Engineer: The target is a lipoyl-binding domain-containing protein from the PVC group of bacteria.

Target sequence: MAEILKVPKISETISEVTITSLLVKQDDSVSQGQIVAEFETDKANFDFESPWAGKILKVFAKAGQTLKVGESLAIVGENGEDISNLVQ

Starting nanobody, numbered sequentially along the chain: QVQLQESGGGLVQAGDSLRLSCAASGRTFSIKTMGWFRQAPGKEREFVAGIVLEYSLKHYADFVKGRFTISRDNVKNTVYLQMNSLKPEDTAVYYCAAAEEYIDITEEELYDYWGQGTQVTVSS

Predicted starting complex, target first:
């Protein structure tokens, strides 16, 4: 089943991140624990790992973009999985 | 009531690798953040690497990025520091630290629990 990768909670004082590197593109295969993005905050930079193995079905985020905690980065799922209801 | 135990330190040659372990015991269910710090003789303790456990978000000090990797065991309450390409400048006592909250990961003052440290010595 497809899952949305979202910006996670980092600390009580950080509500947004800037994506300094986006290391995956649509149709890439990813392993659980694979680094998929690097985040910059006003306190520190973080490597973000995919919690799931699968295929990158859609990428919402771009390098240089600032996102709030909870906003979507990408969709990970099975090859050929229909995600039309997730891309709204 | 959390206890941290570091292990894996020792004497190695420049270019060698070591893996440090930090085992957490006690009331570990509330731990959100863990980090590694080090202190060389005559120097202030400095941040090395840290992890926000729930999401495996990792941060590294600039001087170790590309050489050191922090990781966790999903089953055990254990965090590791894999140290590759060691240099004499890495000689220090390495400390594990833990916090019950989502903290600014590099700020040692915000960590609630500390281990006793493990010595790493890198000879040239």
């Amino acid at each position: 089943m497809a899952e949305i990768l979202k910006v996670p909670k980092i600390s009580e004082t950080i509500s947004e991140v800037t994506i300094t590197s986006l290391l995956v593109k649509q149709d890439d295969s990813v392993s659980q624990g694979q680094i998929v993005a690097e985040f910059e905050t006003d306190k520190a930079n973080f490597d973000f790992e995919s919690p799931w193995a699968g295929k990158i079905l859609k990428v919402f985020a771009k390098a240089g973009q600032t996102l709030k905690v909870g906003e979507s980065l990408a969709i990970v799922g099975e090859n050929g999985e229909d995600i039309s209801n997730l891309v709204q | 009531q959390v206890q941290l135990q570091e292990s894996g330190g020792g004497l190695v040659q420049a270019g060698d690798s070591l893996r440090l372990s930090c085992a957490a015991s006690g009331r570990t269910f509330s731990i959100k953040t863990m980090g590694w710090f080090r202190q060389a003789p005559g120097k202030e303790r400095e941040f090395v690497a840290g992890i926000v456990l729930e999401y495996s978000l990792k941060h590294y000090a600039d001087f170790v990025k590309g050489r050191f990797t922090i990781s966790r065991d999903n089953v055990k309450n254990t965090v590791y520091l894999q140290m590759n390409s060691l240099k004499p400048e890495d000689t220090a006592v390495y400390y594990c630290a833990a916090a019950e909250e989502y903290i600014d990961i590099t700020e040692e003052e915000l960590y609630d629990y500390w281990g006793q440290g493990t010595q790493v010595t890198v000879s040239s």

Analyst: All structures and changes in binding here are computed predictions, not measurements.

Engineer: The first step changes the binder's isoleucine 103 to leucine, in CDR3. What happens?

Analyst: The edit is predicted to diminish binding. Leucine only moves a branch along the side chain, but neither design has a reliable placement on the target, so contacts cannot explain the loss. Ile103 stays.

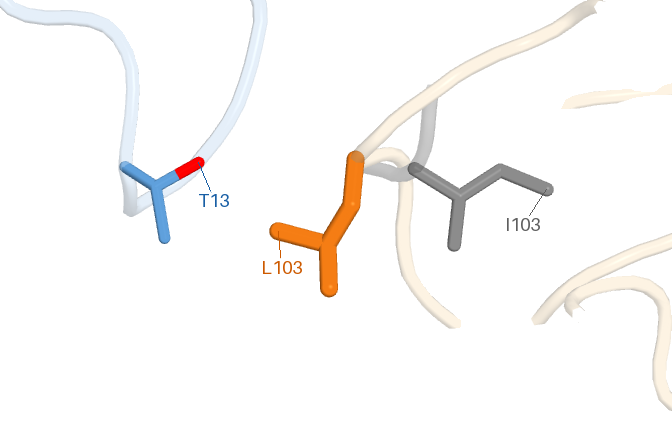
Isoleucine 103 to leucine near target Thr13, with the old binder laid onto the new pose, the old side chain gray, the new one orange and target residues blue. Throughout, dashed lines are the polar contacts of just the one model drawn; the text counts only contacts that most of the models share.

Engineer: What about alanine 99 to serine, also in CDR3?

Analyst: Predicted binding is essentially unchanged. With or without the added hydroxyl, the binder's position is uncertain, and the parent keeps Ala99.

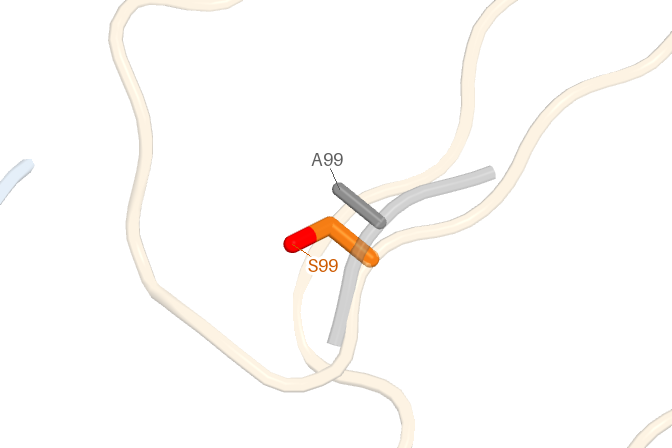
Alanine 99 to serine, with no target residue close enough to be drawn.

Engineer: And isoleucine 103 to glycine?

Analyst: That variant is predicted to bind more weakly and is dropped. Removing the side chain may loosen CDR3, though there is no trustworthy complex to check that against.

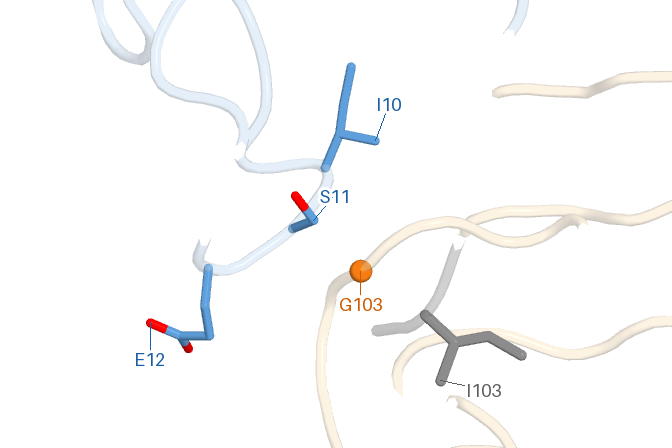
Isoleucine 103 to glycine, with target Ile10, Ser11 and Glu12.

Engineer: Further along that loop, what does isoleucine 105 to tyrosine do?

Analyst: It is predicted to diminish binding, so Ile105 remains. Tyrosine is larger and more polar, but with both poses in doubt, I cannot say which property matters.

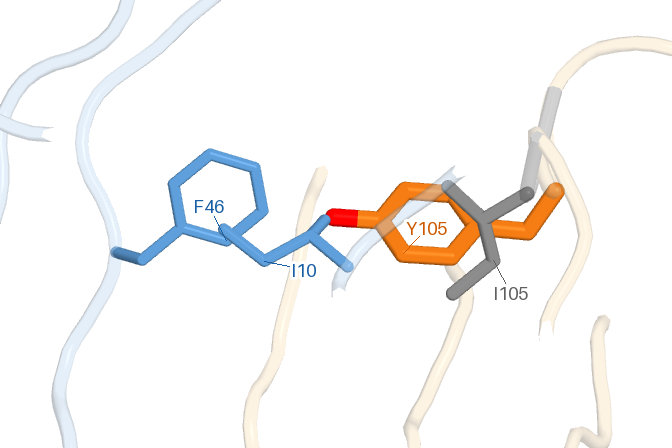
Isoleucine 105 to tyrosine near target Ile10 and Phe46, with the old binder laid onto the new pose.

Engineer: How does aspartate 104 to valine fare?

Analyst: The design is predicted to bind more weakly. A negative charge gives way to a hydrophobic branch, though neither model is dependable enough to identify a lost partner. The starting sequence is still the parent.

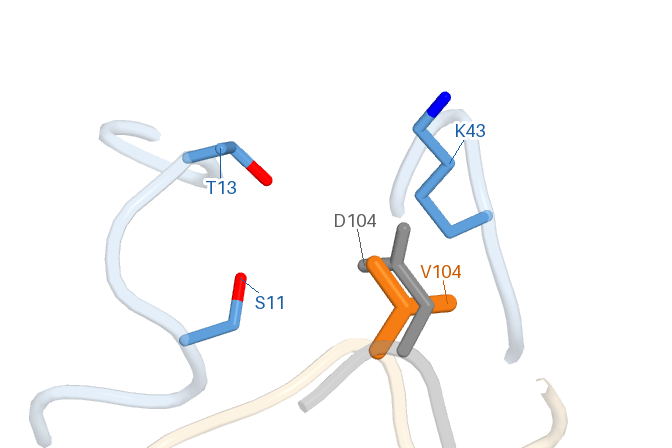
Aspartate 104 to valine, with target Ser11, Thr13 and Lys43.

Engineer: Over in CDR2, what about histidine 59 to threonine?

Analyst: This edit is predicted to boost binding, and it makes the new parent. The uncertain placement becomes a credible complex, in which Thr59 hydrogen-bonds to the backbone of target Asn45 and rests against target Phe46. Both lie in a strand. Threonine is compact and branches at its beta carbon, which favors an extended backbone, so it may help the binder lie alongside that strand.

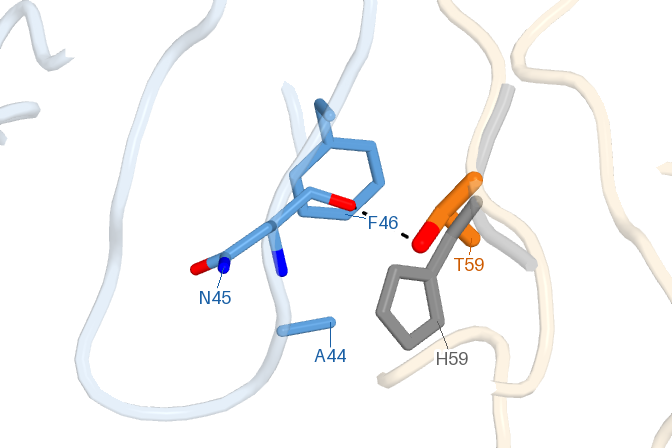
Histidine 59 to threonine, with target Ala44, Asn45 and Phe46.

Engineer: On that parent, what comes of aspartate 104 to tyrosine?

Analyst: It is predicted to diminish binding sharply. The parent's Asp104 hydrogen-bonds to target Ser11 and Thr13 and lies against target Lys43, forming a salt bridge with it. With tyrosine, the complex is no longer well defined. A bulky, neutral ring probably suits this polar spot poorly, and Asp104 is retained.

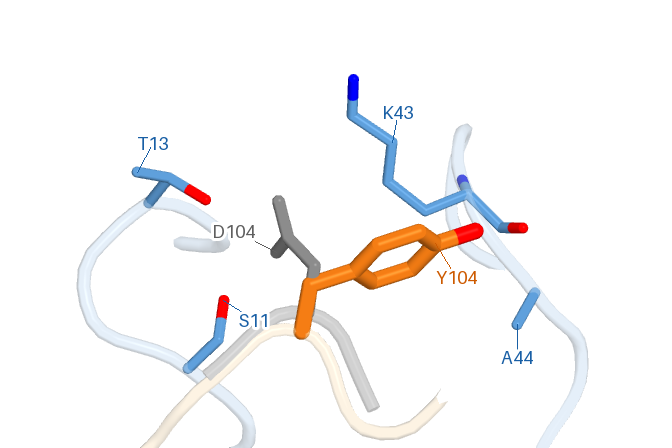
Aspartate 104 to tyrosine, with target Ser11, Thr13, Lys43 and Ala44.

Engineer: And threonine 59 to asparagine?

Analyst: The variant is predicted to bind much more weakly, so Thr59 stays. Its contacts with target Asn45 and Phe46 give way to an uncertain pose. Asparagine is also fairly small and polar, which suggests that threonine's branched shape or methyl group matters.

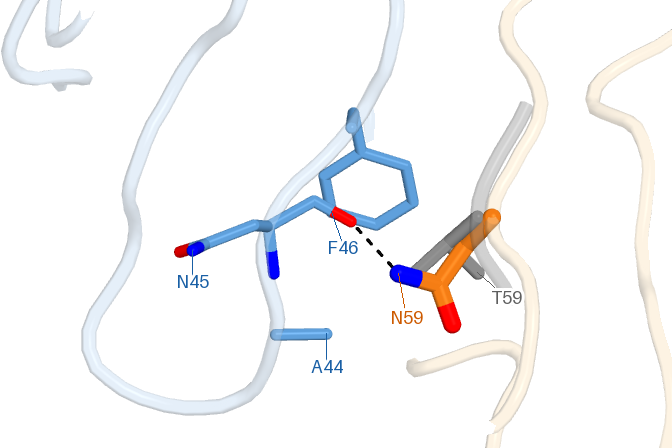
Threonine 59 to asparagine, with target Ala44, Asn45 and Phe46.

Engineer: Back in CDR3, what does threonine 106 to isoleucine change?

Analyst: Predicted binding holds about level. Thr106 only grazes target Ala44, and isoleucine brushes both that residue and target Lys43. Such glancing contact probably buries too little surface to reward a more hydrophobic side chain. The edit is not kept.

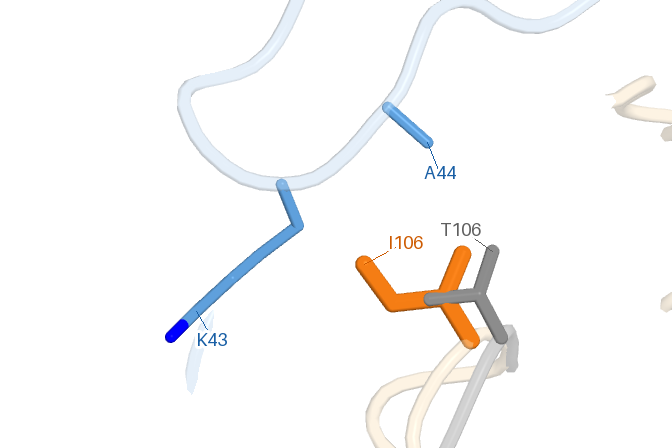
Threonine 106 to isoleucine, with target Lys43 and Ala44.

Engineer: What about aspartate 104 to asparagine?

Analyst: That is predicted to diminish binding. Asparagine preserves the hydrogen bonds to target Ser11 and Thr13 and still lies against target Lys43, but the salt bridge is gone. Because the shapes are so alike, this points to the charge itself, and fits the losses with neutral valine and tyrosine. The parent keeps Asp104.

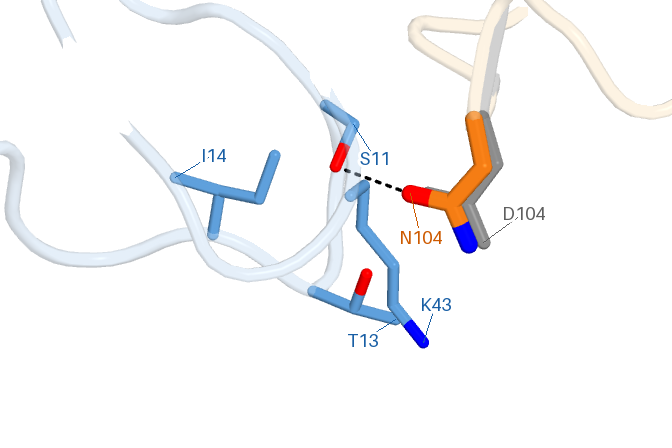
Aspartate 104 to asparagine, with target Ser11, Thr13, Ile14 and Lys43.

Engineer: How about threonine 59 to tyrosine?

Analyst: This design is predicted to bind far more weakly and is set aside. The binder loses its defined position beside target Asn45 and Phe46. Like histidine and asparagine, tyrosine lacks the beta branch, and its bulk may be a further burden.

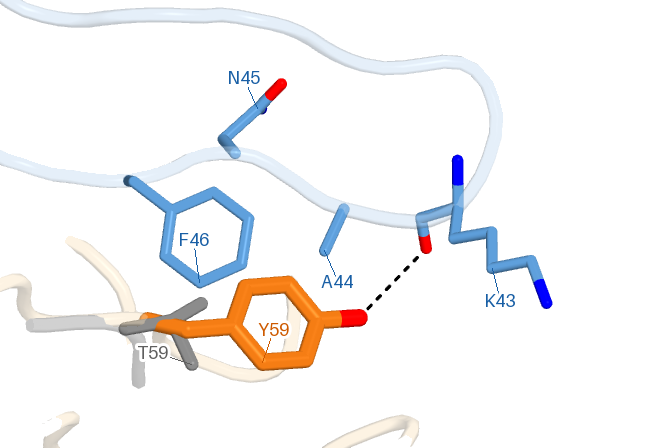
Threonine 59 to tyrosine, with target Lys43, Ala44, Asn45 and Phe46.

Engineer: Elsewhere in CDR2, what does serine 56 to asparagine do?

Analyst: It makes no appreciable difference to predicted binding. Both side chains merely skim target Asp47 and Glu49, so the amide appears to find nothing new. Ser56 remains in the parent.

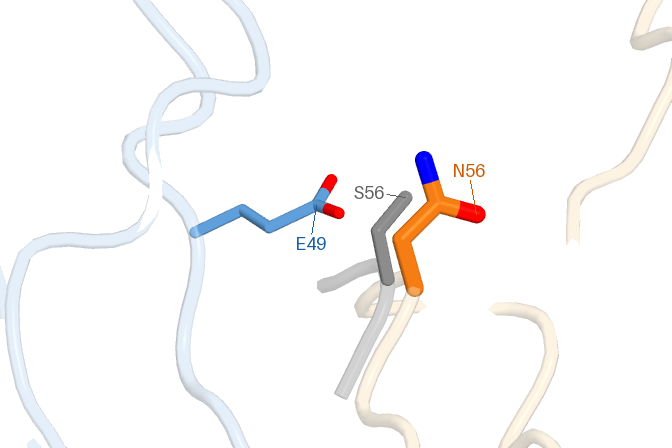
Serine 56 to asparagine, with target Glu49.

Engineer: And tyrosine 102 to lysine, in CDR3?

Analyst: Binding is predicted to stay about the same. Tyr102 lies along target Lys9, Ile10 and Ser11 and shares a backbone-to-backbone hydrogen bond with target Glu12. Lysine keeps that bond but loses the packing, while the binder's Asp104 gains packing against target Thr13. The changes may offset each other, and the parent is unchanged.

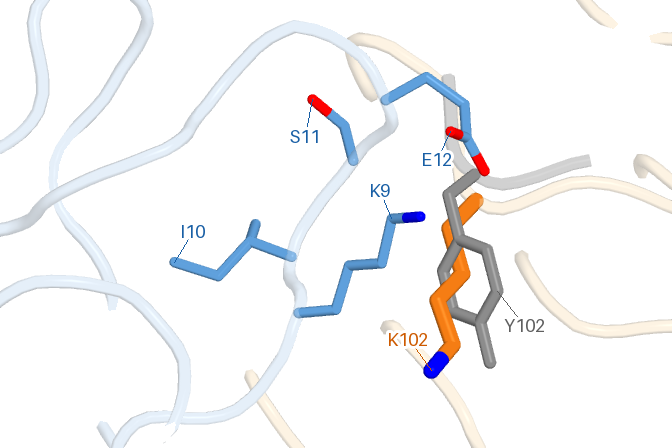
Tyrosine 102 to lysine, with target Lys9, Ile10, Ser11 and Glu12.

Engineer: Next door, what about isoleucine 103 to methionine?

Analyst: The edit is predicted to diminish binding and is discarded. Ile103 makes only faint contact with target Ile10 and Ser11, yet methionine leaves the pose unreliable. So little contact does not explain the loss; isoleucine may instead help shape the loop.

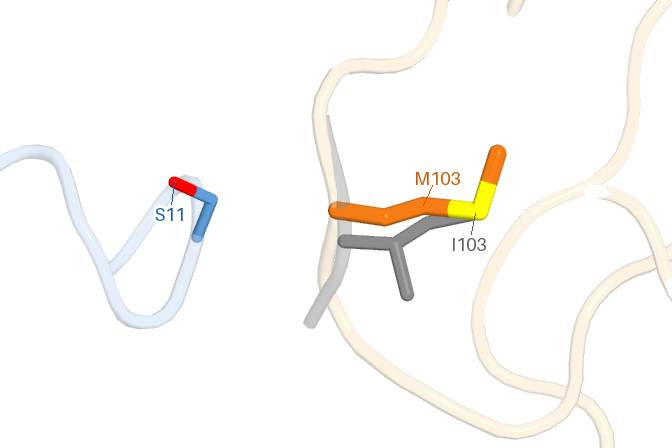
Isoleucine 103 to methionine, with target Ser11.

Engineer: What follows from tyrosine 55 to serine, in CDR2?

Analyst: The design is predicted to bind more tightly and becomes the parent, carrying Ser55 and Thr59. Tyrosine and serine both sit against target Pro8, so the contacts do not account for the gain. Possibly the smaller side chain lets CDR2 settle more easily beside that target loop.

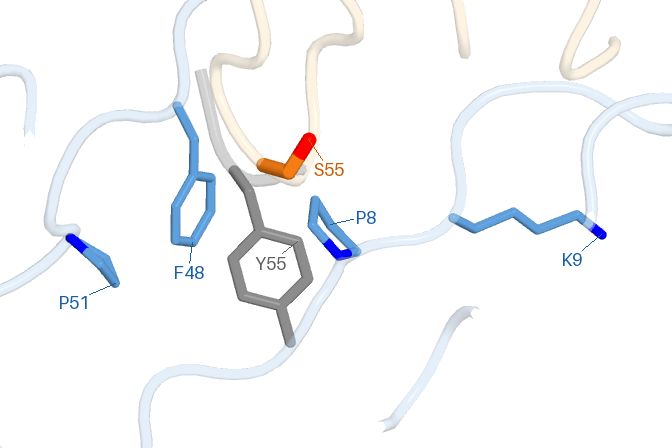
Tyrosine 55 to serine, with target Pro8, Lys9, Phe48 and Pro51.

Engineer: With Ser55 present, what happens on reverting threonine 59 to histidine?

Analyst: The reversion is predicted to diminish binding. Histidine now has a credible pose, keeping the hydrogen bond to the backbone of target Asn45 and touching target Ala44, Asn45 and Phe46. Broader contact evidently does not ensure a better fit. Threonine's suitability for an extended backbone remains a plausible reason, and Thr59 stays.

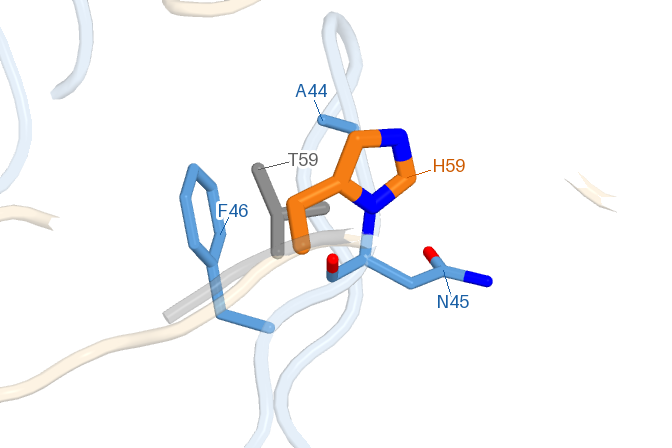
Threonine 59 to histidine, with target Ala44, Asn45 and Phe46.

Engineer: And tyrosine 102 to lysine on this parent?

Analyst: Here the variant is predicted to bind more weakly, so Tyr102 is retained. Lysine keeps the backbone bond to target Glu12 and the packing against target Ile10 and Ser11, but loses contact with target Lys9. The ring may cover that loop better, although the earlier neutral result shows that its value depends on the rest of the binder.

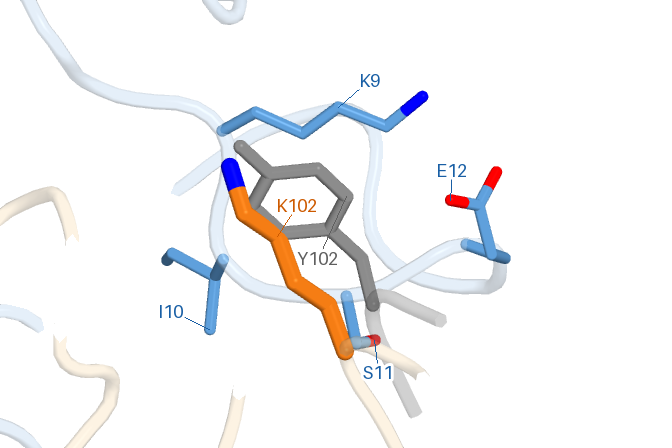
Tyrosine 102 to lysine in the Ser55 parent, with target Lys9, Ile10, Ser11 and Glu12.

Engineer: What does serine 56 to histidine do?

Analyst: It is predicted to boost binding greatly, and it joins the parent. Where serine hardly reached target Asp47 and Glu49, His56 nestles against target Phe48, Glu49 and Pro51 and forms a backbone-to-backbone hydrogen bond with Glu49. The binder's Ser55 also gains a hydrogen bond to the backbone of target Lys9. The flat ring probably seats CDR2 more closely, which asparagine did not achieve on the earlier parent.

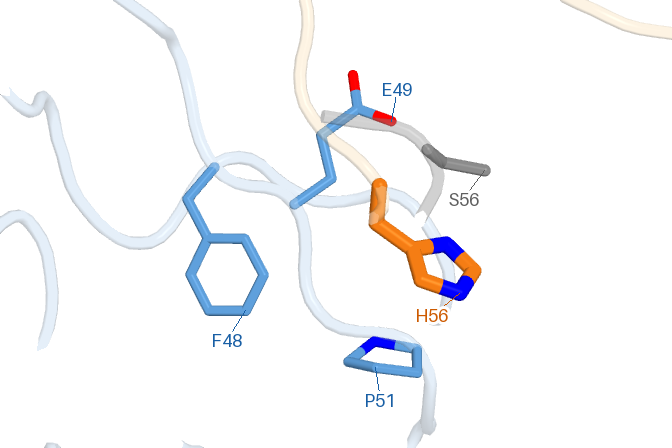
Serine 56 to histidine, with target Phe48, Glu49 and Pro51.

Engineer: And isoleucine 103 to asparagine?

Analyst: That design is predicted to bind much more weakly, and Ile103 stays. Both residues only brush target Ile10 and Ser11, so direct contacts offer no explanation. With leucine, glycine and methionine also unfavorable, I infer that isoleucine's particular hydrophobic shape supports CDR3 between the binder's Tyr102 and Asp104.

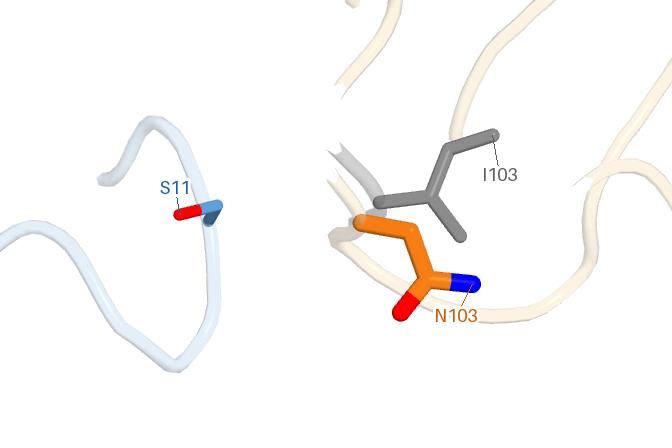
Isoleucine 103 to asparagine, with target Ser11.

Engineer: Which design comes out best overall?

Analyst: The one combining histidine 59 to threonine, tyrosine 55 to serine and serine 56 to histidine, all in CDR2. It is predicted to bind far more tightly than the start, with a confidently modelled interface.

Its sequence: QVQLQESGGGLVQAGDSLRLSCAASGRTFSIKTMGWFRQAPGKEREFVAGIVLESHLKTYADFVKGRFTISRDNVKNTVYLQMNSLKPEDTAVYYCAAAEEYIDITEEELYDYWGQGTQVTVSS

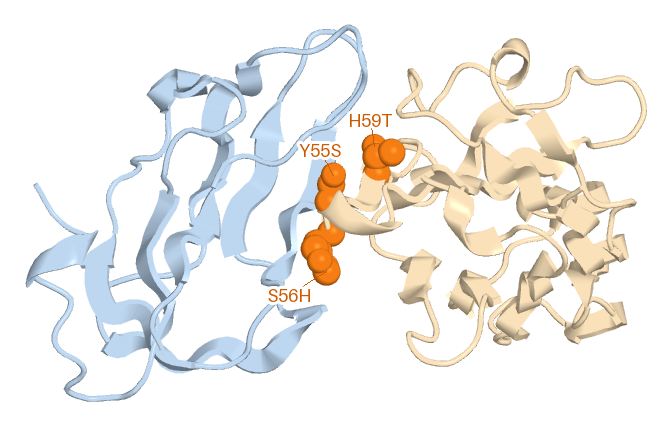
The whole final complex, with the target pale blue, the binder pale orange and the side chains that differ from the start as orange spheres.

Engineer: What does this target want from a binder?

Analyst: The predictions favor a CDR2 that lies along the target strand from Asn45 to Glu49, secured by backbone hydrogen bonds. In the binder, that means a small serine at 55 beside target Pro8 and Lys9, a histidine ring at 56 against target Phe48 and Pro51, and a compact, branched threonine at 59. Between them, the binder's Leu57 meets a hydrophobic patch of target Pro8, Ile10, Phe39, Phe46 and Phe48, while its Lys58 bonds to the backbone of target Asp47 and forms a salt bridge with target Glu49. Neither was edited, so their importance rests on the modelled contacts alone.

In CDR3, the predictions favor a negative charge at 104, facing target Ser11, Thr13 and Lys43. They also favor isoleucine at 105 against target Phe46, isoleucine at 103 despite its scant contact, and, less consistently, tyrosine at 102 along the target loop from Lys9 to Glu12. The edits tried at 99 and 106 make little difference. The predictions argue against neutralizing Asp104, replacing Ile103 even with a similar hydrophobic residue, putting tyrosine at 55 or 105, and placing a ring or an amide at 59.